The target is Tubby C 2, from Halobacillus.

Target sequence: MQLTSNYYKLQRESIHPYQSRQFGIINKEDERVATFEEEPSTSSDLGNQFLNLINLHPICSFKMKLLTPNQEVLARLIKKKGWYNSILVQTKDENITLHFKGSISQNIFATDENGTTLFHCTGKNMASDFSIESEQGKFATIHKRSIAAPTTKEAWLSEDLYHIRANEWTKTEVLAILSTTVMIDLYYHRR

Starting minibinder: MTLEEKSQEAYLDLSEILEQLKNGEYDDDFDIDPAHKARIIAAIEFFKRWFRKNYPEYYRRIMG

Modelled complex:
């Protein structure tokens, strides 16, 4: 099943104490339709280990894959080492770059391979609400929602849930906006 | 990857970070102060000297 809906939930998941980051992509029927998984190479990278040793966690690089339940790779996210650097979103057909300034502007924008802006993502309410706009106007939103877990076991699962809605979007826009939601979580809500 | 290859990758990555730090590319980031920045620079430079001493053949390839 391809990502053809106009609504998704993105949920941060902490399944294993030694695994890196993972995010579930869930449809409105509460079915997982895809998963972002951080590649193991992130933790085995010696530069990352050194940077973590000297307490420079935000400078570390990472790589993630967006996978279907059948293990098909829909996209790869790549962040090079650097302070809040851009994230490259590689898909089968094209590459998108998500840009973030190191300020507290809550402004992310996406460009194609030619540098043409595809959309702007602008936040408010302490990076909990984002509006996504193209030249034709607002076409998507991201809303963060925190859910308190009633048990200790459920407290290890992600309590942050992102609701992502669009009027009309291409497959590329779906992948880019889901990746933008990961970026929002990592840069504004990572503890 | 071997330890030598991982160390070479780290050298290249940290060299880029060091150059960005020295050029002031992160000076507007809210949590770095000058003393902290100086300690970061020193730590990265120490790693680079360690690599050059311990893996001179890999270092020479970088310089080519």
């Amino acid at each position: 099943m391809q990502l053809t809906s106009n609504y998704y939930k993105l949920q941060r998941e902490s399944i294993h104490p030694y695994q890196s980051r993972q995010f579930g992509i869930i449809n409105k029927e509460d079915e997982r339709v895809a998963t972002f998984e951080e590649e193991p190479s992130t933790s085995s990278d010696l530069g990352n280990q050194f940077l973590n040793l000297i307490n420079l966690h935000p400078i570390c690089s990472f790589k993630m894959k967006l996978l279907t339940p059948n293990q098909e790779v829909l996209a790869r996210l790549i962040k090079k080492k650097g302070w809040y650097n851009s994230i490259l979103v590689q898909t089968k057909d094209e590459n998108i770059t998500l840009h973030f300034k190191g300020s507290i502007s809550q402004n992310i924008f996406a460009t194609d391979e030619n540098g043409t802006t595809l959309f702007h993502c602008t936040g408010k309410n302490m990076a909990s609400d984002f509006s996504i706009e193209s030249e034709q106007g607002k076409f998507a939103t991201i809303h963060k929602r925190s859910i308190a877990a009633p048990t200790t076991k459920e407290a290890w699962l992600s309590e942050d849930l992102y609701h992502i809605r669009a009027n009309e979007w291409t497959k590329t826009e779906v992948l880019a906006i889901l990746s933008t939601t990961v970026m929002i979580d990592l840069y504004y809500h990572r503890r | 990857m071997t330890l030598e290859e991982k160390s070479q990758e780290a050298y290249l990555d940290l060299s880029e970070i060091l150059e960005q730090l020295k050029n002031g590319e992160y000076d507007d980031d809210f949590d770095i102060d000058p003393a902290h920045k100086a300690r970061i620079i020193a730590a990265i430079e120490f790693f680079k000297r360690w690599f050059r001493k311990n893996y001179p053949e890999y270092y020479r390839r970088i310089m080519g």

All structures and changes in binding described here are computed predictions, not lab measurements.

## Mutant 1

First up is Lys6Gln + Ala10Met + Gln20Arg, and the predicted call is reduced binding. In the starting design, our first template, the binder's Lys6 and Ala10 rest against target Leu46, while Gln20, also on helix 1, grazes target Gly82. The mutant cannot be placed reliably. Methionine may crowd Leu46, but the three effects cannot be separated.

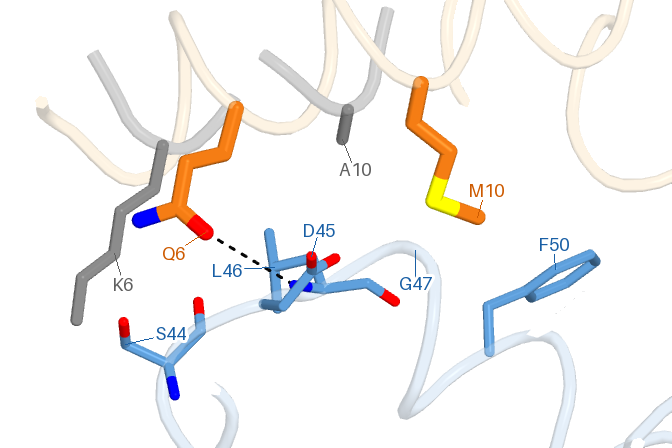
Ala10Met and Lys6Gln near target Asp45, Leu46 and Phe50, with old side chains gray, new ones orange and target residues blue. In every panel, a dashed line is a polar contact in that particular model; only those that persist from model to model count as bonds in the text.

## Mutant 2

The Asp13Glu + Phe47Leu mutant may well bind far less tightly than the template. Binder Asp13 forms a salt bridge with target Lys81, and Phe47 on helix 2 meets target Phe50. No dependable complex emerges after the swap. Both substitutions look conservative, yet a longer acid could misalign the bridge, and leucine gives up an aromatic contact.

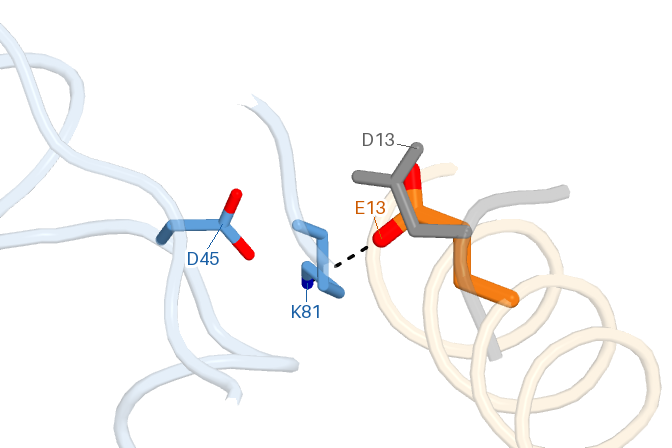
Asp13Glu with target Asp45 and Lys81.

## Mutant 3

Checked in silico, Ala10Gly + Ile44Met looks like a major downgrade. The template's Ala10 sits against target Leu46 and its Ile44 brushes target Phe50, whereas the mutant's placement is uncertain. Glycine removes a methyl group and tends to loosen helices, a plausible cause, though methionine may contribute.

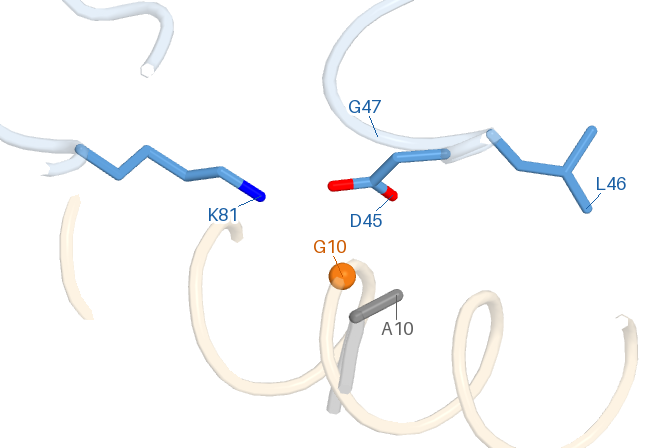
Ala10Gly with target Asp45, Leu46, Gly47 and Lys81.

## Mutant 4

Incorporating Ser7Leu + Asp29Ile is predicted to boost affinity. On helix 1, Ser7 hardly reaches target Leu46, but leucine packs against it. In the binder's loop, Asp29 only skims target Trp83, while isoleucine engages both Trp83 and Tyr84. Each trades a polar group for hydrocarbon beside hydrophobic side chains, so either or both could explain the gain. This becomes the template.

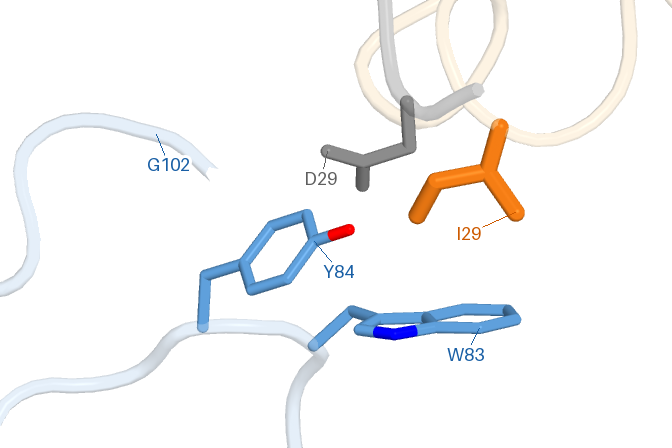
Asp29Ile with target Trp83, Tyr84 and Gly102.

## Mutant 5

For Lys6Gln + Ile29Phe + Phe30Pro, the prediction is weaker binding. Binder position 6 keeps its contact with target Leu46, but the loop rearranges. Its Phe29 lies against target Tyr84 and Phe100 instead of Trp83 and Tyr84, and position 30 leaves Trp83 to graze target Ser103.

The binder's Tyr26 gains a contact with target Gly82, and its Asp31 meets Trp83 and hydrogen-bonds to Tyr84. These additions apparently fail to compensate, and the template stays.

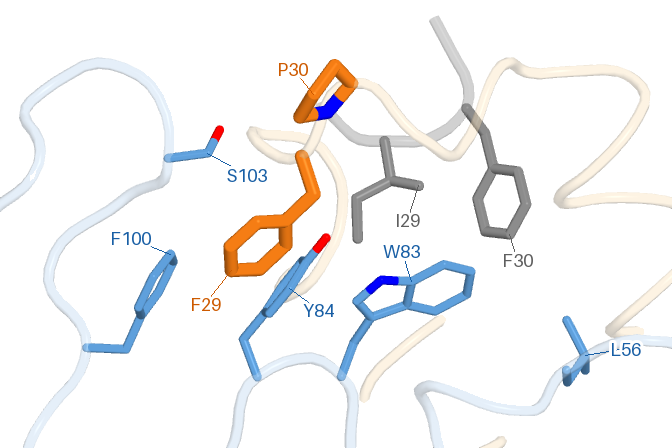
Ile29Phe and Phe30Pro with target Trp83, Tyr84, Phe100 and Ser103.

## Mutant 6

The Ile17Ser + Ile44Tyr mutant is expected to bind much less tightly than the template. Binder Ile17 nestles against target Ile59 and Lys81, while binder Ile44 lightly touches target Phe50 and Ile54. The mutant has no convincing bound arrangement. Serine probably leaves a hydrophobic patch uncovered, and tyrosine may be too bulky.

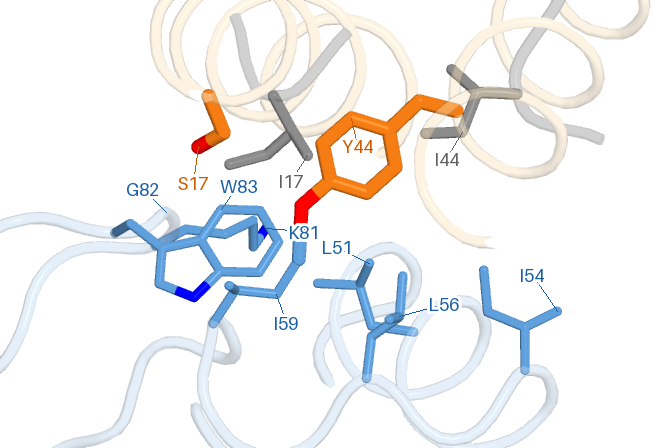
Ile17Ser and Ile44Tyr with target residues including Leu51, Ile54, Ile59 and Lys81.

## Mutant 7

In silico, Lys6Asn + Asp13Trp looks like a steep downgrade. The template's Lys6 leans on target Leu46, and its Asp13 pairs with target Lys81 despite the like charge of target Asp45 nearby. The new contacts are too uncertain to read. Tryptophan would relieve that repulsion, but losing the salt bridge and adding bulk may cost more.

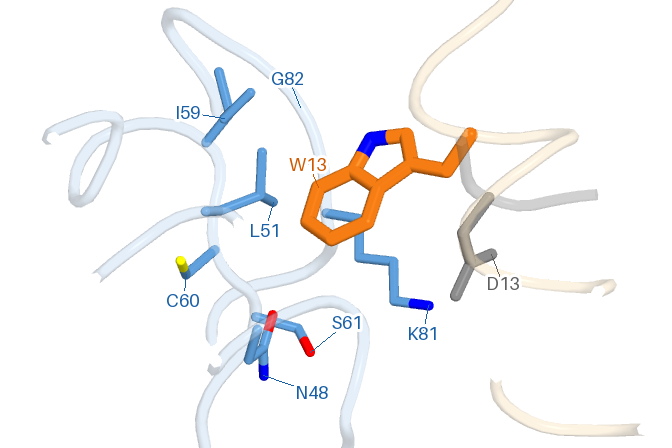
Asp13Trp with target residues including Asn48, Leu51, Ile59 and Lys81.

## Mutant 8

Introducing Ile40Ser + Ile62Met raises predicted affinity. On helix 2, Ile40 packs against target Leu56, whereas serine only skims Leu56 and Ile54. Meanwhile, binder His36 gains a hydrogen bond to the backbone of target Ile54 and a contact with neighboring Asn55, and binder Ile44 settles onto Ile54.

The smaller residue may let the helix seat differently. Position 62, on helix 3, has no lasting target contact either way, though an indirect effect is possible. Both substitutions enter the template.

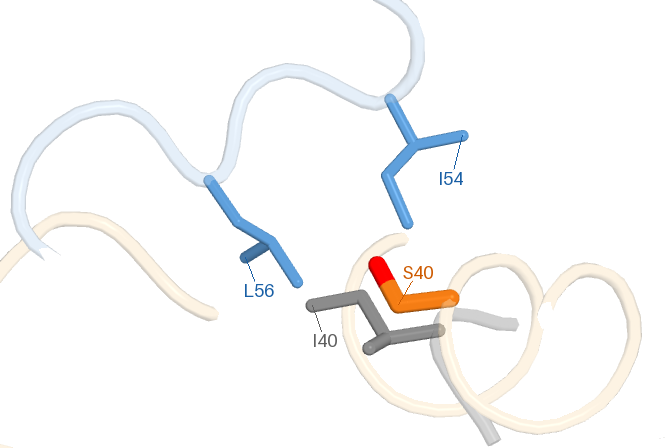
Ile40Ser with target Ile54 and Leu56.

## Mutant 9

Next is Gln20Trp + Tyr26Val + Phe47Tyr, with a predicted call of reduced binding. Binder position 20 gains a contact with target Trp83, and position 47 still meets target Phe50. In the binder's loop, however, Val26 loses the contacts Tyr26 makes with target Ile59 and Trp83. Valine may simply be too short, and the template is unchanged.

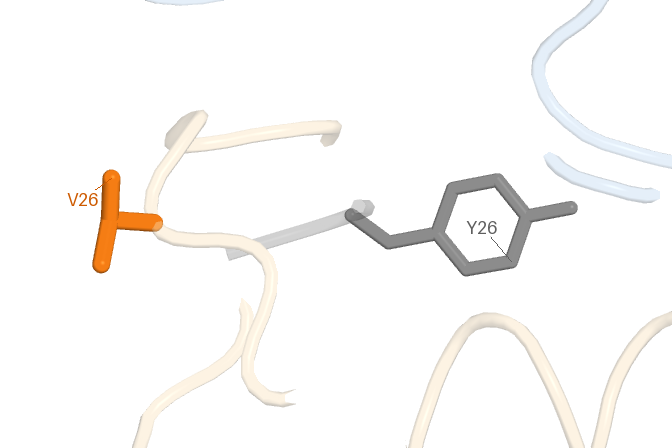
Tyr26Val, with the old binder laid onto the new pose and no target residue close enough to draw.

## Mutant 10

The Ile17Leu + Tyr26Phe mutant is modelled to bind about as tightly as the template. Binder Leu17 preserves the contacts with target Leu51, Ile59 and Lys81, and binder Phe26 those with Ile59 and Trp83. The binder's Asp28 also picks up Trp83. Similar size and hydrophobicity seem sufficient here, but neither substitution is carried forward.

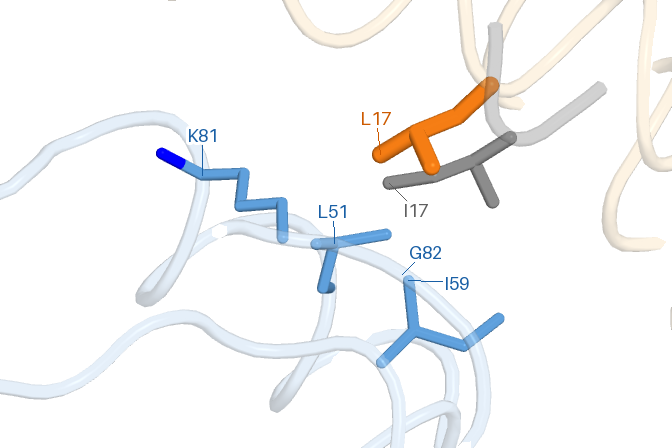
Ile17Leu with target Leu51, Ile59, Lys81 and Gly82.

## Mutant 11

Checked computationally, Ile17Thr + His36Leu looks like a large step down. Binder Thr17 keeps target Ile59, but loses Leu51 and replaces packing against Lys81 with a hydrogen bond. Binder Leu36 meets target Leu56, giving up histidine's bond to the Ile54 backbone and its contact with Asn55.

Among other shifts, the binder's Ala43 gains target Ile54 while its Ile44 loses target Phe50. Together with Ile17Ser, this suggests that position 17 needs hydrophobic bulk, although neither substitution is tested alone.

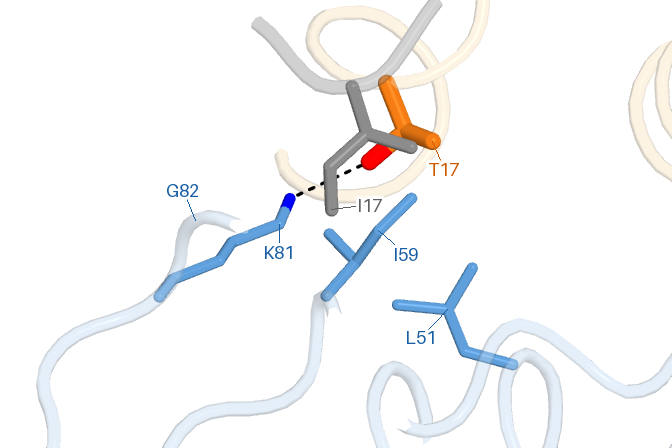
Ile17Thr with target Leu51, Ile59, Lys81 and Gly82.

## Mutant 12

Incorporating Phe30Pro + His36Ser + Met62Ile is expected to boost affinity. Binder position 30 leaves target Pro58 and Ile59 for a glancing touch on Ser103, position 36 loses its contacts, and position 62 returns to isoleucine, still without a steady partner. In exchange, the binder's Asp31 and Ile32 close onto target Trp83, and Asp31 forms a salt bridge with target Arg190.

Proline may reshape the loop to present these neighbors. It also appears in the less favorable mutant 5, so any benefit seems to depend on its company. This is the new template.

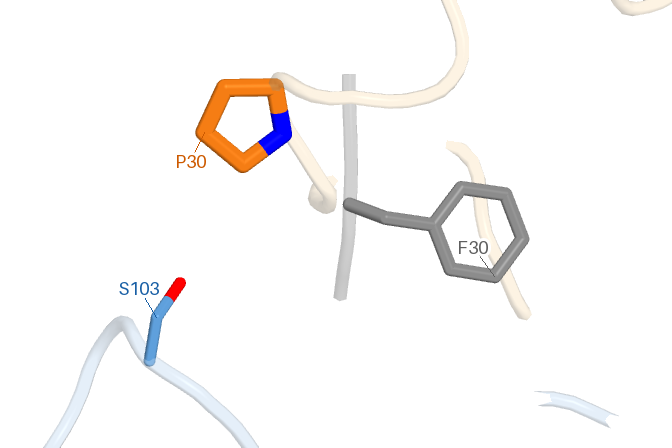
Phe30Pro near target Ser103, with the old binder laid onto the new pose.

## Mutant 13

For Lys6Phe + Tyr26Phe + Ile29Asn, the predicted call is sharply reduced binding. The template's Lys6 contacts target Leu46, its Tyr26 and Ile29 both lie against target Trp83 and Tyr84, and Tyr26 now hydrogen-bonds to the Trp83 backbone. The mutant yields no trustworthy complex. Asparagine is probably a poor partner for those rings, and Tyr26Phe, tolerated in mutant 10, may now cost a hydrogen bond. Lys6Phe could also contribute.

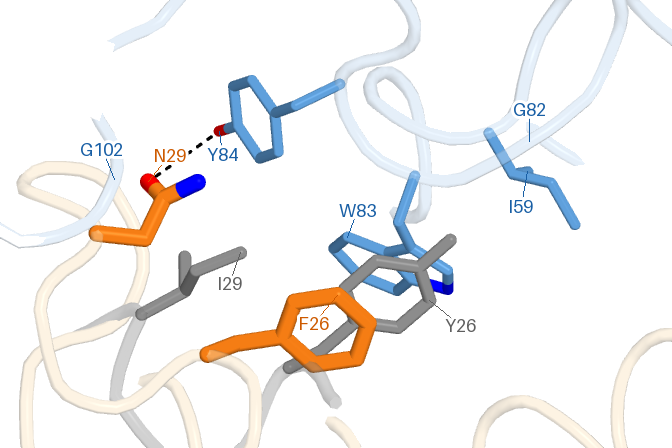
Tyr26Phe and Ile29Asn with target residues including Ile59, Trp83 and Tyr84.

## Mutant 14

The Ala43Glu + Phe47Ile mutant is predicted to bind far less tightly than the template. On helix 2, Ala43 and Phe47 cover target Ile54 and Phe50, respectively. Where the mutant sits is unclear, but a charge facing this greasy surface and the loss of an aromatic ring are both plausible penalties.

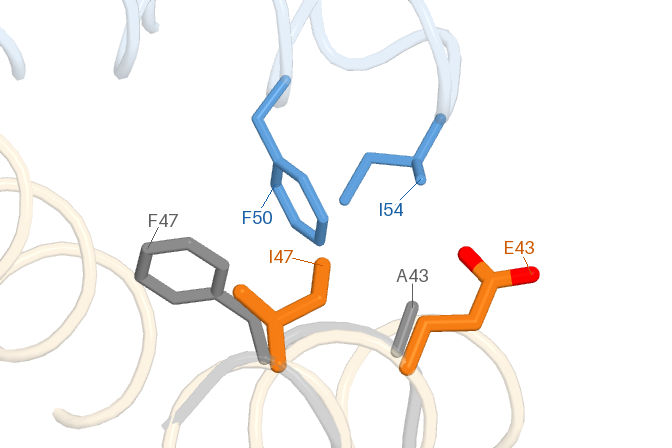
Ala43Glu and Phe47Ile near target Phe50 and Ile54, with the mutant laid onto the template's pose.

## Mutant 15

In silico, Lys6Phe + Ser36Glu looks like a severe downgrade. The binder docks differently: position 6 leaves target Leu46 for Ser43, Ser44, Gly47, Asn48 and Leu51. Binder Glu36 hydrogen-bonds to target Tyr84 and Ser103, whereas serine has no steady partner. The new contacts do not themselves explain the drop, which may reflect losing the original arrangement.

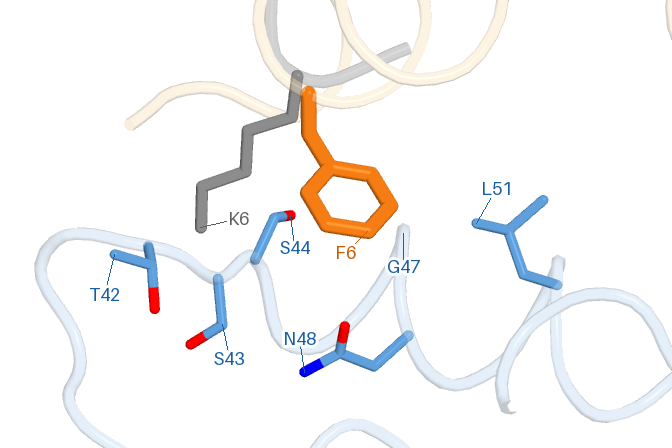
Lys6Phe near target Ser43, Ser44, Gly47, Asn48 and Leu51, with the old binder laid onto the new pose.

## Mutant 16

Introducing Ile29Trp + Ile44Tyr + Phe47Glu greatly reduces computed affinity. The template's Ile29 fits against target Trp83 and Tyr84, its Ile44 brushes target Phe50 and Ile54, and its Phe47 covers Phe50. The mutant finds no reliable fit. Glutamate suits a hydrophobic partner poorly, and the two larger rings may crowd their sites.

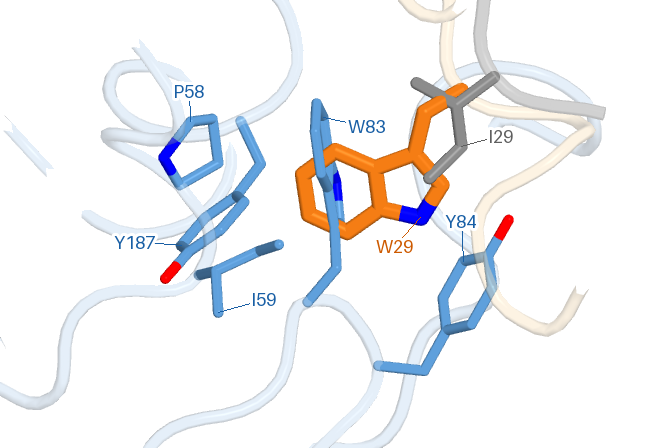
Ile29Trp near target Pro58, Ile59, Trp83 and Tyr84, with the mutant laid onto the template's pose.

## What the predictions favor

The best design overall is mutant 12, predicted to bind far better than the start, from which it differs by Ser7Leu + Asp29Ile + Phe30Pro + His36Ser + Ile40Ser.

Its sequence: MTLEEKLQEAYLDLSEILEQLKNGEYDDIPDIDPASKARSIAAIEFFKRWFRKNYPEYYRRIMG

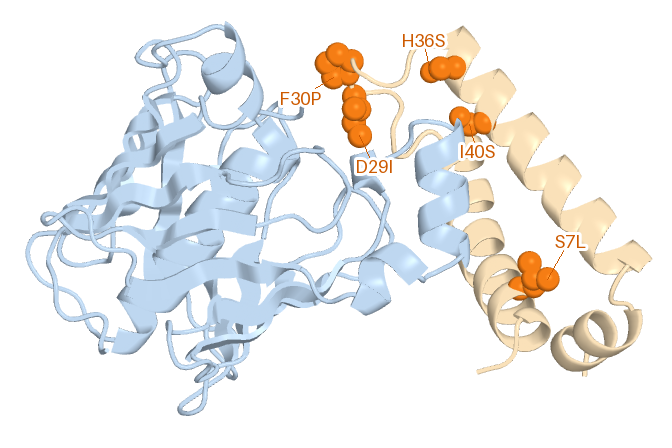
The final complex, with the target pale blue, the binder pale orange and side chains that differ from the start as orange spheres.

This confidently modelled interface is largely hydrophobic. Since every mutant combines substitutions, preferences at single positions remain inferences.

On helix 1, the predictions favor Lys6, Leu7 and a small Ala10 around target Leu46, with binder Leu14 covering target Phe50 and Leu51. Binder position 17 suits isoleucine or leucine against target Ile59 and Lys81, and position 13 suits an aspartate paired with that lysine. On helix 2, they favor a small Ala43 against target Ile54 and an aromatic Phe47 against target Phe50.

The binder's loop does best wrapped around target Trp83 and Tyr84, using an aromatic ring at 26 and isoleucines at 29 and 32. Its Asp28 adds a hydrogen bond to Tyr84, and its Asp31 a salt bridge to target Arg190.

The predictions disfavor binders with polar residues at 17, glutamate at 43 or 47, or no ring at 26 or 47. They also argue against polar or bulky aromatic residues at 29, tyrosine at 44, and replacing Lys6, Ala10 or Asp13.